The starting design is a nanobody modelled against a mostly helical face of its target, a phosphotyrosine protein phosphatase I domain-containing protein.

Target sequence: MNVLFVCSRNQWRSPTAEQVFRRYSTLAVRSAGTSRNARKSVSHDLLQWADVICVMEHKHKNRLMAEYRRIIENKPLYVLDIPDDYRYMDPALVQLLEELVPEKLGITG

Starting nanobody: QVQLVESGGGLVQPGGSLRLSCAASGFTFSKYAMYWVRQPPGKGLEWVSGIGSFFGYPIYADSVEGRFTIIRDNDKKMVYLQMTSLKTEDTAVYYCAKGDRRGNRVYFSYEGQGTQVTVSS

Predicted starting complex, target first:
């Protein structure tokens, strides 16, 4: 299952998700940002590659739907509601991701 | 209710080793991230290490990485902190903490009395 994690700049929240879930052998994971200045920006190819999309906030969903509706409207998309309060690999962020992502995806460890 | 009982502290010389234990009860242990925090003399609490619930993903403060190892045992409801190459700066009361998630925020619960680690020659 191909999972794409999305935040704004792809510096902290979504790269943390990618790093944490890289260890789960049944998932292929990537991350990107909605900003044109992101470290890795969302693209048509990344969205097509994804079987499921996890965004950090509703604003990320809204941005993707505005620009890429036809690619993503029939794909599972979950909003994690993780605020922009965490740096890369922050312990609290790692815990939130480990609890929220499996819950949304319906997977067990 | 939630109980966390720390043990294994003591007096050790610089370069020595200790293993701290935390016995947990009163909650579904396997569902929660667990942490070690410490309070050096005259200072506030500082985070030391954490271990996730889903993968058991270990994370460490920069000051202890490479010297400390966090381990969890879900069957025994235990979390451990294996400390090696101890320094005088590691002197502190060490507390085990449970990571409580409320909505999409994490709060640390400190229920135990802690265990004293003193590194002194």
């Amino acid at each position: 299952m191909n999972v794409l994690f999305v935040c704004s700049r792809n510096q902290w929240r979504s790269p943390t998700a990618e790093q944490v879930f890289r260890r789960y052998s049944t998932l292929a994971v990537r991350s990107a940002g909605t900003s044109r200045n992101a470290r890795k920006s969302v693209s048509h190819d990344l969205l097509q590659w994804a079987d499921v999309i996890c965004v950090m906030e509703h604003k990320h969903k809204n941005r993707l739907m505005a620009e890429y509706r036809r690619i993503i409207e029939n794909k599972p998309l979950y909003v994690l509601d993780i605020p922009d309060d965490y740096r890369y690999m922050d312990p609290a962020l790692v815990q939130l991701l480990e609890e929220l992502v499996p819950e949304k995806l319906g997977i067990t460890g | 209710q939630v109980q966390l009982v720390e043990s294994g502290g003591g007096l050790v010389q610089p370069g020595g080793s200790l293993r701290l234990s935390c016995a947990a009860s009163g909650f579904t242990f396997s569902k929660y991230a667990m942490y070690w925090v410490r309070q050096p003399p005259g200072k506030g609490l500082e985070w030391v290490s954490g271990i996730g619930s889903f993968f058991g993903y270990p994370i460490y403060a920069d000051s202890v990485e490479g010297r400390f190892t966090i381990i969890r045992d879900n069957d025994k409801k235990m979390v451990y902190l294996q400390m090696t190459s101890l320094k005088t700066e590691d002197t502190a009361v060490y507390y085990c903490a449970k990571g409580d998630r409320r909505g999409n925020r994490v709060y640390f619960s400190y229920e135990g009395q802690g265990t004293q680690v003193t590194v002194s020659s």

All structures and binding outcomes here come from computation, not measurement. Residues are numbered sequentially along each chain, not by an antibody scheme.

The binder's Ala33, Tyr35, Gly99 and Val106 gather around target Gln95, while its Trp47 and Ile59 rest on target Pro91. Binder Phe54 and Phe55 cover a patch around target Tyr24 and Glu98, and binder Arg101 forms salt bridges with target Glu99 and Glu103.

Each mutant is compared with the parent, the best design so far. Substituted residues are always the binder's, and the residues they touch are the target's.

## Position 57

Tyr57 lies against target Arg23 and Met89. What does Tyr57 to Lys do?

Result: The calculation disfavors it, and no reliable pose emerges. Losing the ring probably costs packing, and a positive charge near target Arg23 may add repulsion.

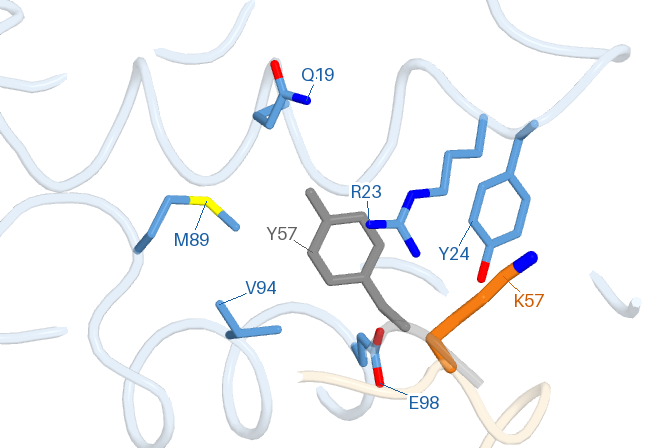
Tyr57 to Lys near Arg23 and Met89, with the old side chain gray, the new one orange and target residues blue. In every panel, a dashed line is a polar contact in that particular model; the text goes by what most predictions agree on, which may be fewer bonds.

## Positions 52 and 105

Gly52 grazes Glu98, and Arg105 forms a salt bridge with Asp85. How do Gly52 to Arg and Arg105 to Lys fare?

Result: The pair is computed to be unfavorable. The binder's placement is uncertain; crowding at 52 or lysine's shorter reach could be responsible.

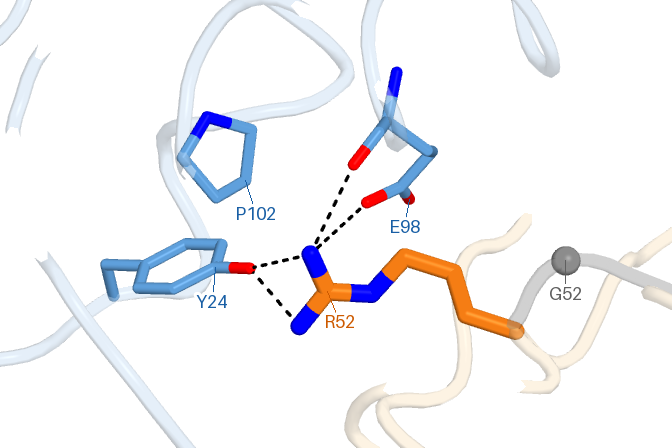
Gly52 to Arg, with target Tyr24, Glu98 and Pro102.

## Positions 32 and 52

Tyr32 only brushes Glu99, as Gly52 does Glu98. What follows from Tyr32 to Lys with Gly52 to Glu?

Result: This mutant is favored by the calculation and becomes the parent. Lys32 forms a salt bridge with Glu99, and Glu52 lies against Met89, Pro91 and Val94. The binder shifts, its Ala33 gaining contact with Pro91 and a backbone hydrogen bond to Gln95, while its Tyr35, Trp47 and Ser53 lose earlier interactions. Charge pairing and added packing may both contribute.

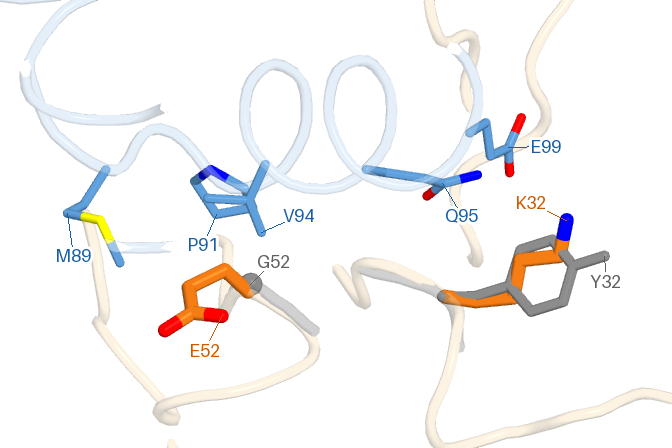
Gly52 to Glu and Tyr32 to Lys near target Pro91 and Glu99, with the old binder laid onto the new pose.

## Position 54

Phe54 now contacts Arg23 and Glu98. What does Phe54 to Ile change?

Result: It is computed to be favorable and is carried forward. Ile54 keeps both contacts and adds Val20 and Val94. A compact, branched side chain seems to suit the hydrophobic spot between these helical segments.

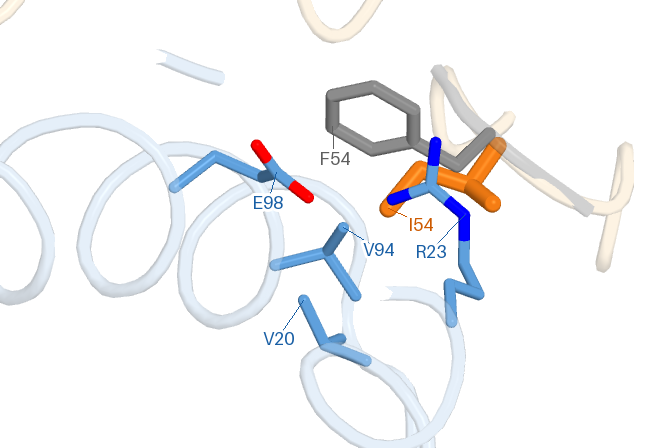
Phe54 to Ile among target Val20, Arg23, Val94 and Glu98.

## Positions 54, 101 and 105

Ile54 meets those valines, Arg101 pairs with Glu99 and Glu103, and Arg105 now only skims Asp85 and its surroundings. What about Ile54 to Gln, Arg101 to Lys and Arg105 to Ile?

Result: The calculation strongly disfavors them. No dependable pose is found. A polar amide among valines is one plausible cost, though no substitution is isolated.

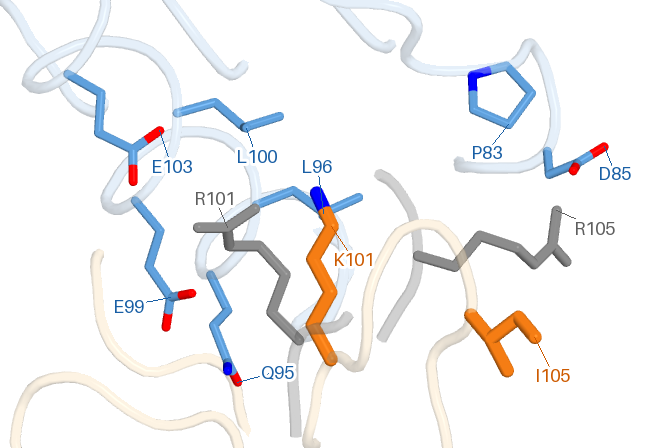
Arg101 to Lys and Arg105 to Ile near target Asp85, Glu99 and Glu103, with the mutant laid onto the parent's pose.

## Positions 53 and 57

Ser53 hardly reaches Val94, and Tyr57 rests on Met89. How do Ser53 to His and Tyr57 to Leu compare?

Result: Together they are computed to be unfavorable. The pose shifts, leaving Leu57 against Arg23 and Tyr24 and His53 without a steady partner. Binder Ala33 loses its hold on Pro91 and Gln95, which may explain the setback.

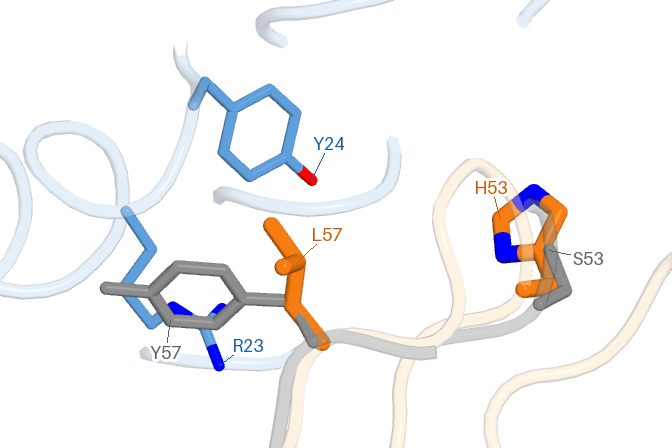
Tyr57 to Leu and Ser53 to His, with target Arg23 and Tyr24 and the old binder laid onto the new pose.

## Positions 51, 57 and 105

Ile51 grazes Pro91, Tyr57 contacts Met89, and Arg105 brushes Pro83, Asp85 and Leu96. What comes of Ile51 to Val, Tyr57 to Asn and Arg105 to Trp?

Result: The set is strongly disfavored by the calculation. The binder cannot be placed reliably; removing its Tyr57 ring is again a possible cause.

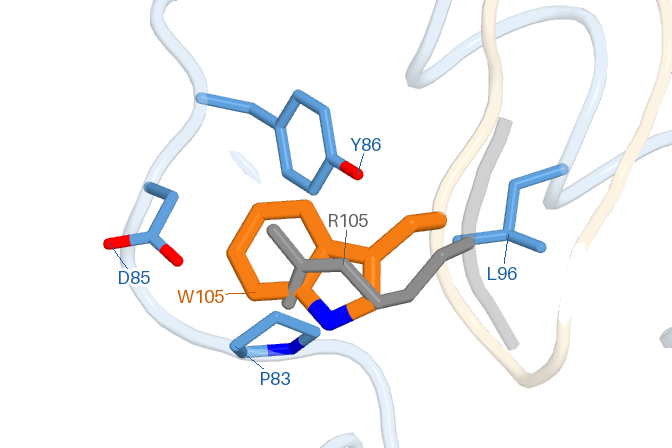
Arg105 to Trp, with target Pro83, Asp85, Tyr86 and Leu96.

## Positions 35, 52 and 101

Tyr35 and Glu52 both touch Pro91, while Arg101 bridges to Glu99 and Glu103. What do Tyr35 to Arg, Glu52 to Arg and Arg101 to Asn do?

Result: They are computed to be highly unfavorable, with no trustworthy pose. Asparagine cannot form salt bridges, and the bulky arginines may fit poorly around target Pro91.

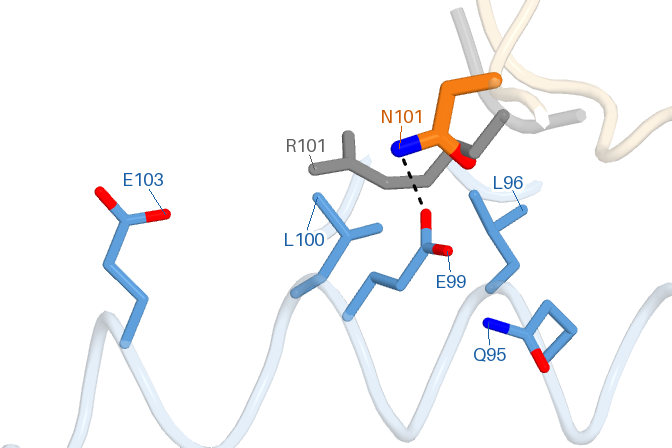
Arg101 to Asn near target Leu96, Glu99 and Glu103.

## Positions 52, 54 and 104

Glu52 and Ile54 share Val94, and Asn104 sits against Asp81. How do Glu52 to Phe, Ile54 to Leu and Asn104 to Arg fare?

Result: The calculation disfavors them by a wide margin. In a shifted pose, Phe52 adds Gln95 and Glu98, Leu54 moves toward Tyr24 and Pro102, and Arg104 hydrogen-bonds to the backbone of Leu80 and Asp81. These gains apparently cannot repay losses that include the binder's Lys32 salt bridge and Ala33 hydrogen bond.

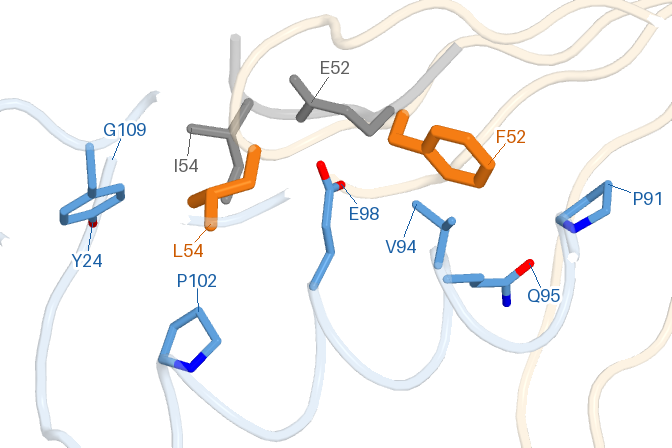
Ile54 to Leu and Glu52 to Phe near target Tyr24, Val94 and Glu98, with the old binder laid onto the new pose.

## Positions 32 and 54

Lys32 pairs with Glu99, and Ile54 contacts Val20, Arg23, Val94 and Glu98. What happens with Lys32 to Tyr and Ile54 to Phe?

Result: This reversal is computed to be very unfavorable and yields no reliable pose. It differs from the earlier parent carrying Glu52 and Phe54 only at position 32, suggesting that the lysine helps hold that arrangement.

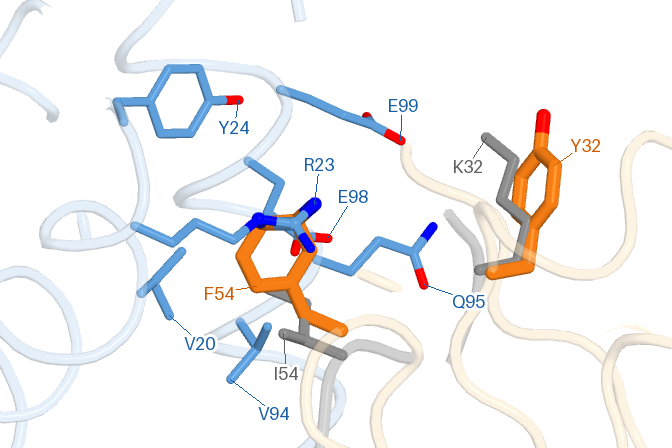
Ile54 to Phe and Lys32 to Tyr, with target Val20, Val94 and Glu99.

## Positions 52, 53 and 54

Glu52 and Ile54 lie against Val94, which Ser53 just brushes. What about Glu52 to Gly, Ser53 to Gly and Ile54 to Leu?

Result: The mutant is disfavored by the calculation. All three new residues merely graze Glu98, and binder Phe55 leaves Gln19 and Met89. The glycines probably remove packing and loosen the loop.

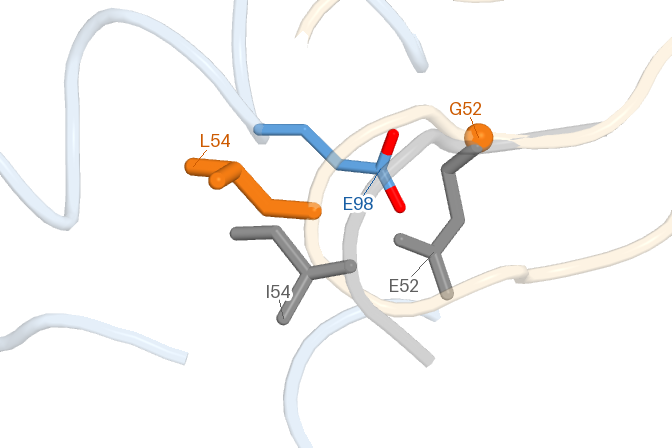
Ile54 to Leu and Glu52 to Gly beside target Glu98, with the old binder laid onto the new pose.

## Position 57

Tyr57 still rests on Met89. What does Tyr57 to Leu do alone?

Result: It is computed to be strongly unfavorable. Leu57 finds no lasting contact, and binder Glu52, Ile54 and Phe55 lose Val94, Val20 and Gln19 respectively. The tyrosine seems to support the whole loop's fit. The milder outcome alongside His53 hints that histidine partly compensates.

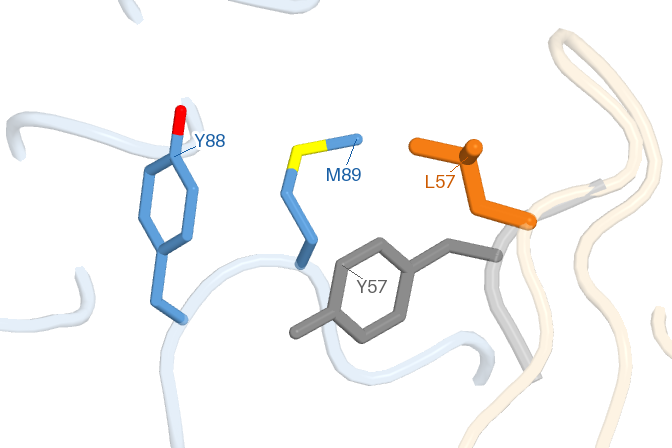
Tyr57 to Leu, with target Tyr88 and Met89.

## Positions 33 and 105

Ala33 touches Pro91 and makes a backbone hydrogen bond to Gln95, while Arg105 skims Asp85. What follows from Ala33 to Val with Arg105 to Gly?

Result: The calculation heavily disfavors the pair, and the pose is uncertain. Valine may crowd a close approach, or glycine may make its loop too flexible.

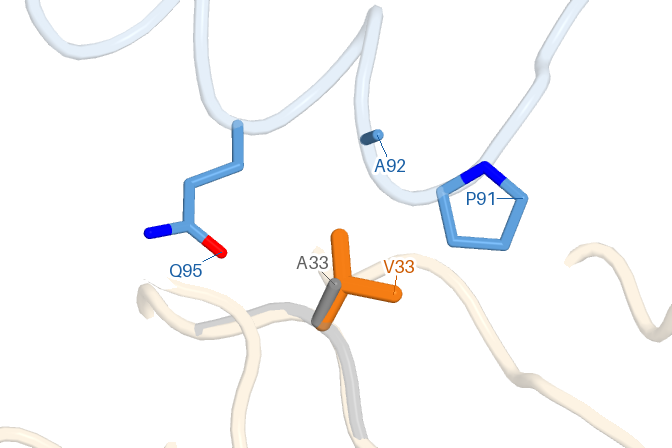
Ala33 to Val near target Pro91, Ala92 and Gln95, with the mutant laid onto the parent's pose.

## Positions 51, 54 and 55

Ile51 grazes Pro91, Ile54 meets Val20 and Val94, and Phe55 covers Gln19 and Met89. How do Ile51 to Val, Ile54 to Met and Phe55 to Asn fare?

Result: They are computed to be highly unfavorable. No convincing pose appears, perhaps because branched and aromatic packing are lost together.

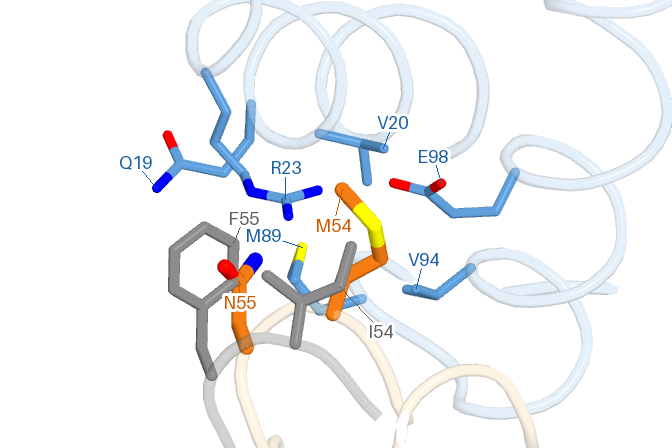
Ile54 to Met and Phe55 to Asn near target Gln19, Val20, Met89 and Val94.

## Positions 53, 100 and 108

Ser53 brushes Val94, Asp100 brushes Gln95, and Phe108 has no steady target partner. What comes of Ser53 to His, Asp100 to Glu and Phe108 to Met?

Result: The calculation favors this mutant, making it the parent. His53 lies against Val94 and Gln95 and hydrogen-bonds to Glu98, whereas Glu100 and Met108 gain no contacts. Histidine's polar ring is the likeliest contributor, but its effect is not isolated.

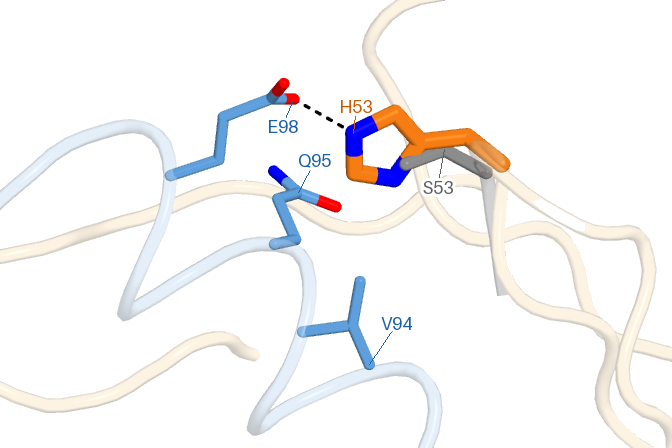
Ser53 to His, with target Val94, Gln95 and Glu98.

## Position 99

Binder Gly99 makes a backbone hydrogen bond to Gln95. What does Gly99 to Ile change?

Result: It is computed to be unfavorable. Ile99 touches Ala92 and Gln95 but lacks that bond. Despite new hydrogen bonds elsewhere, binder His53 loses Val94 and binder Val106 loses Gln95, suggesting that the bulk disturbs a close fit.

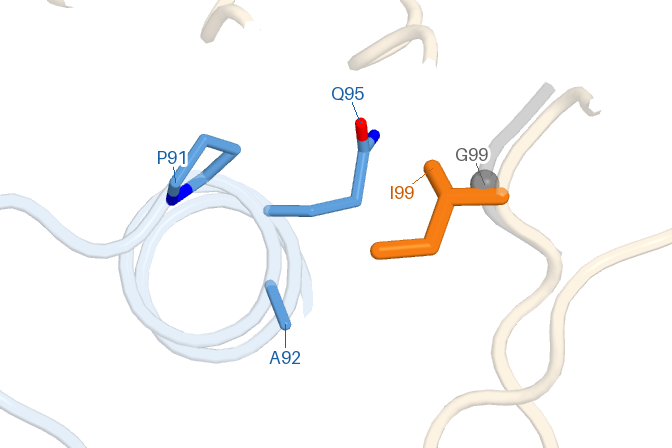
Gly99 to Ile near target Pro91, Ala92 and Gln95.

## Position 51

Ile51 makes only glancing contact with Pro91. What about Ile51 to Phe?

Result: It is strongly disfavored by the calculation, with no dependable pose. So slight a contact does not explain this; the ring may disrupt the nanobody's own packing.

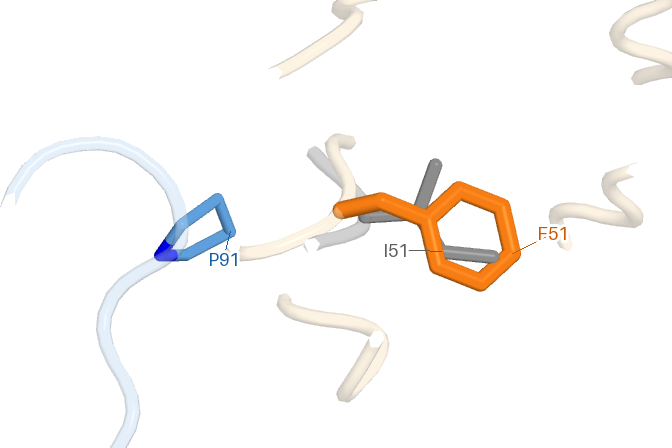
Ile51 to Phe near target Pro91, with the mutant laid onto the parent's pose.

## Position 53

His53 contacts Val94 and Gln95 and hydrogen-bonds to Glu98. How does His53 to Val fare?

Result: The substitution is computed to be very unfavorable. Val53 keeps only Gln95, and binder Ile54 loses Val20. Histidine's reach and hydrogen bond both appear useful.

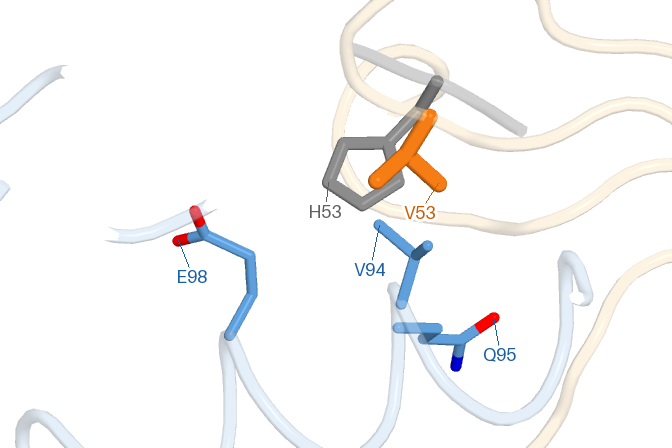
His53 to Val, with target Val94, Gln95 and Glu98.

## What does this target want?

The best design, strongly favored over the start by the calculation, has a confidently predicted interface. It carries Tyr32 to Lys, Gly52 to Glu, Ser53 to His, Phe54 to Ile, Asp100 to Glu and Phe108 to Met.

Final nanobody: QVQLVESGGGLVQPGGSLRLSCAASGFTFSKKAMYWVRQPPGKGLEWVSGIEHIFGYPIYADSVEGRFTIIRDNDKKMVYLQMTSLKTEDTAVYYCAKGERRGNRVYMSYEGQGTQVTVSS

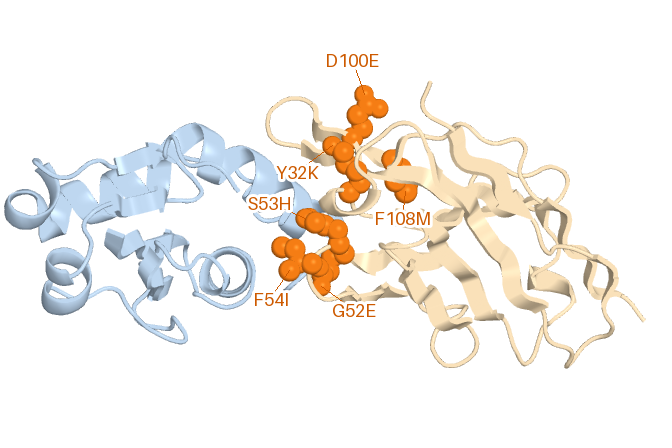
The final complex, with the target pale blue, the binder pale orange and side chains that differ from the start as orange spheres.

The predictions favor positive charges, binder Lys32 and Arg101, facing the acidic patch at target Glu99 and Glu103. They also favor a closely fitted binder loop: Glu52 along Pro91 and Val94, His53 hydrogen-bonding to Glu98, branched Ile54 between Val20 and Val94, and aromatic Phe55 and Tyr57 on Met89. Small residues at binder positions 33 and 99 appear to let the backbone reach target Gln95.

Single substitutions argue against removing the rings at binder positions 53 and 57 or adding bulk at 51 and 99. The preferences at 33, 52, 55 and 101 rest on combined substitutions and are less certain. Throughout, new contacts alone do not guarantee better predicted binding, since they can displace more useful ones.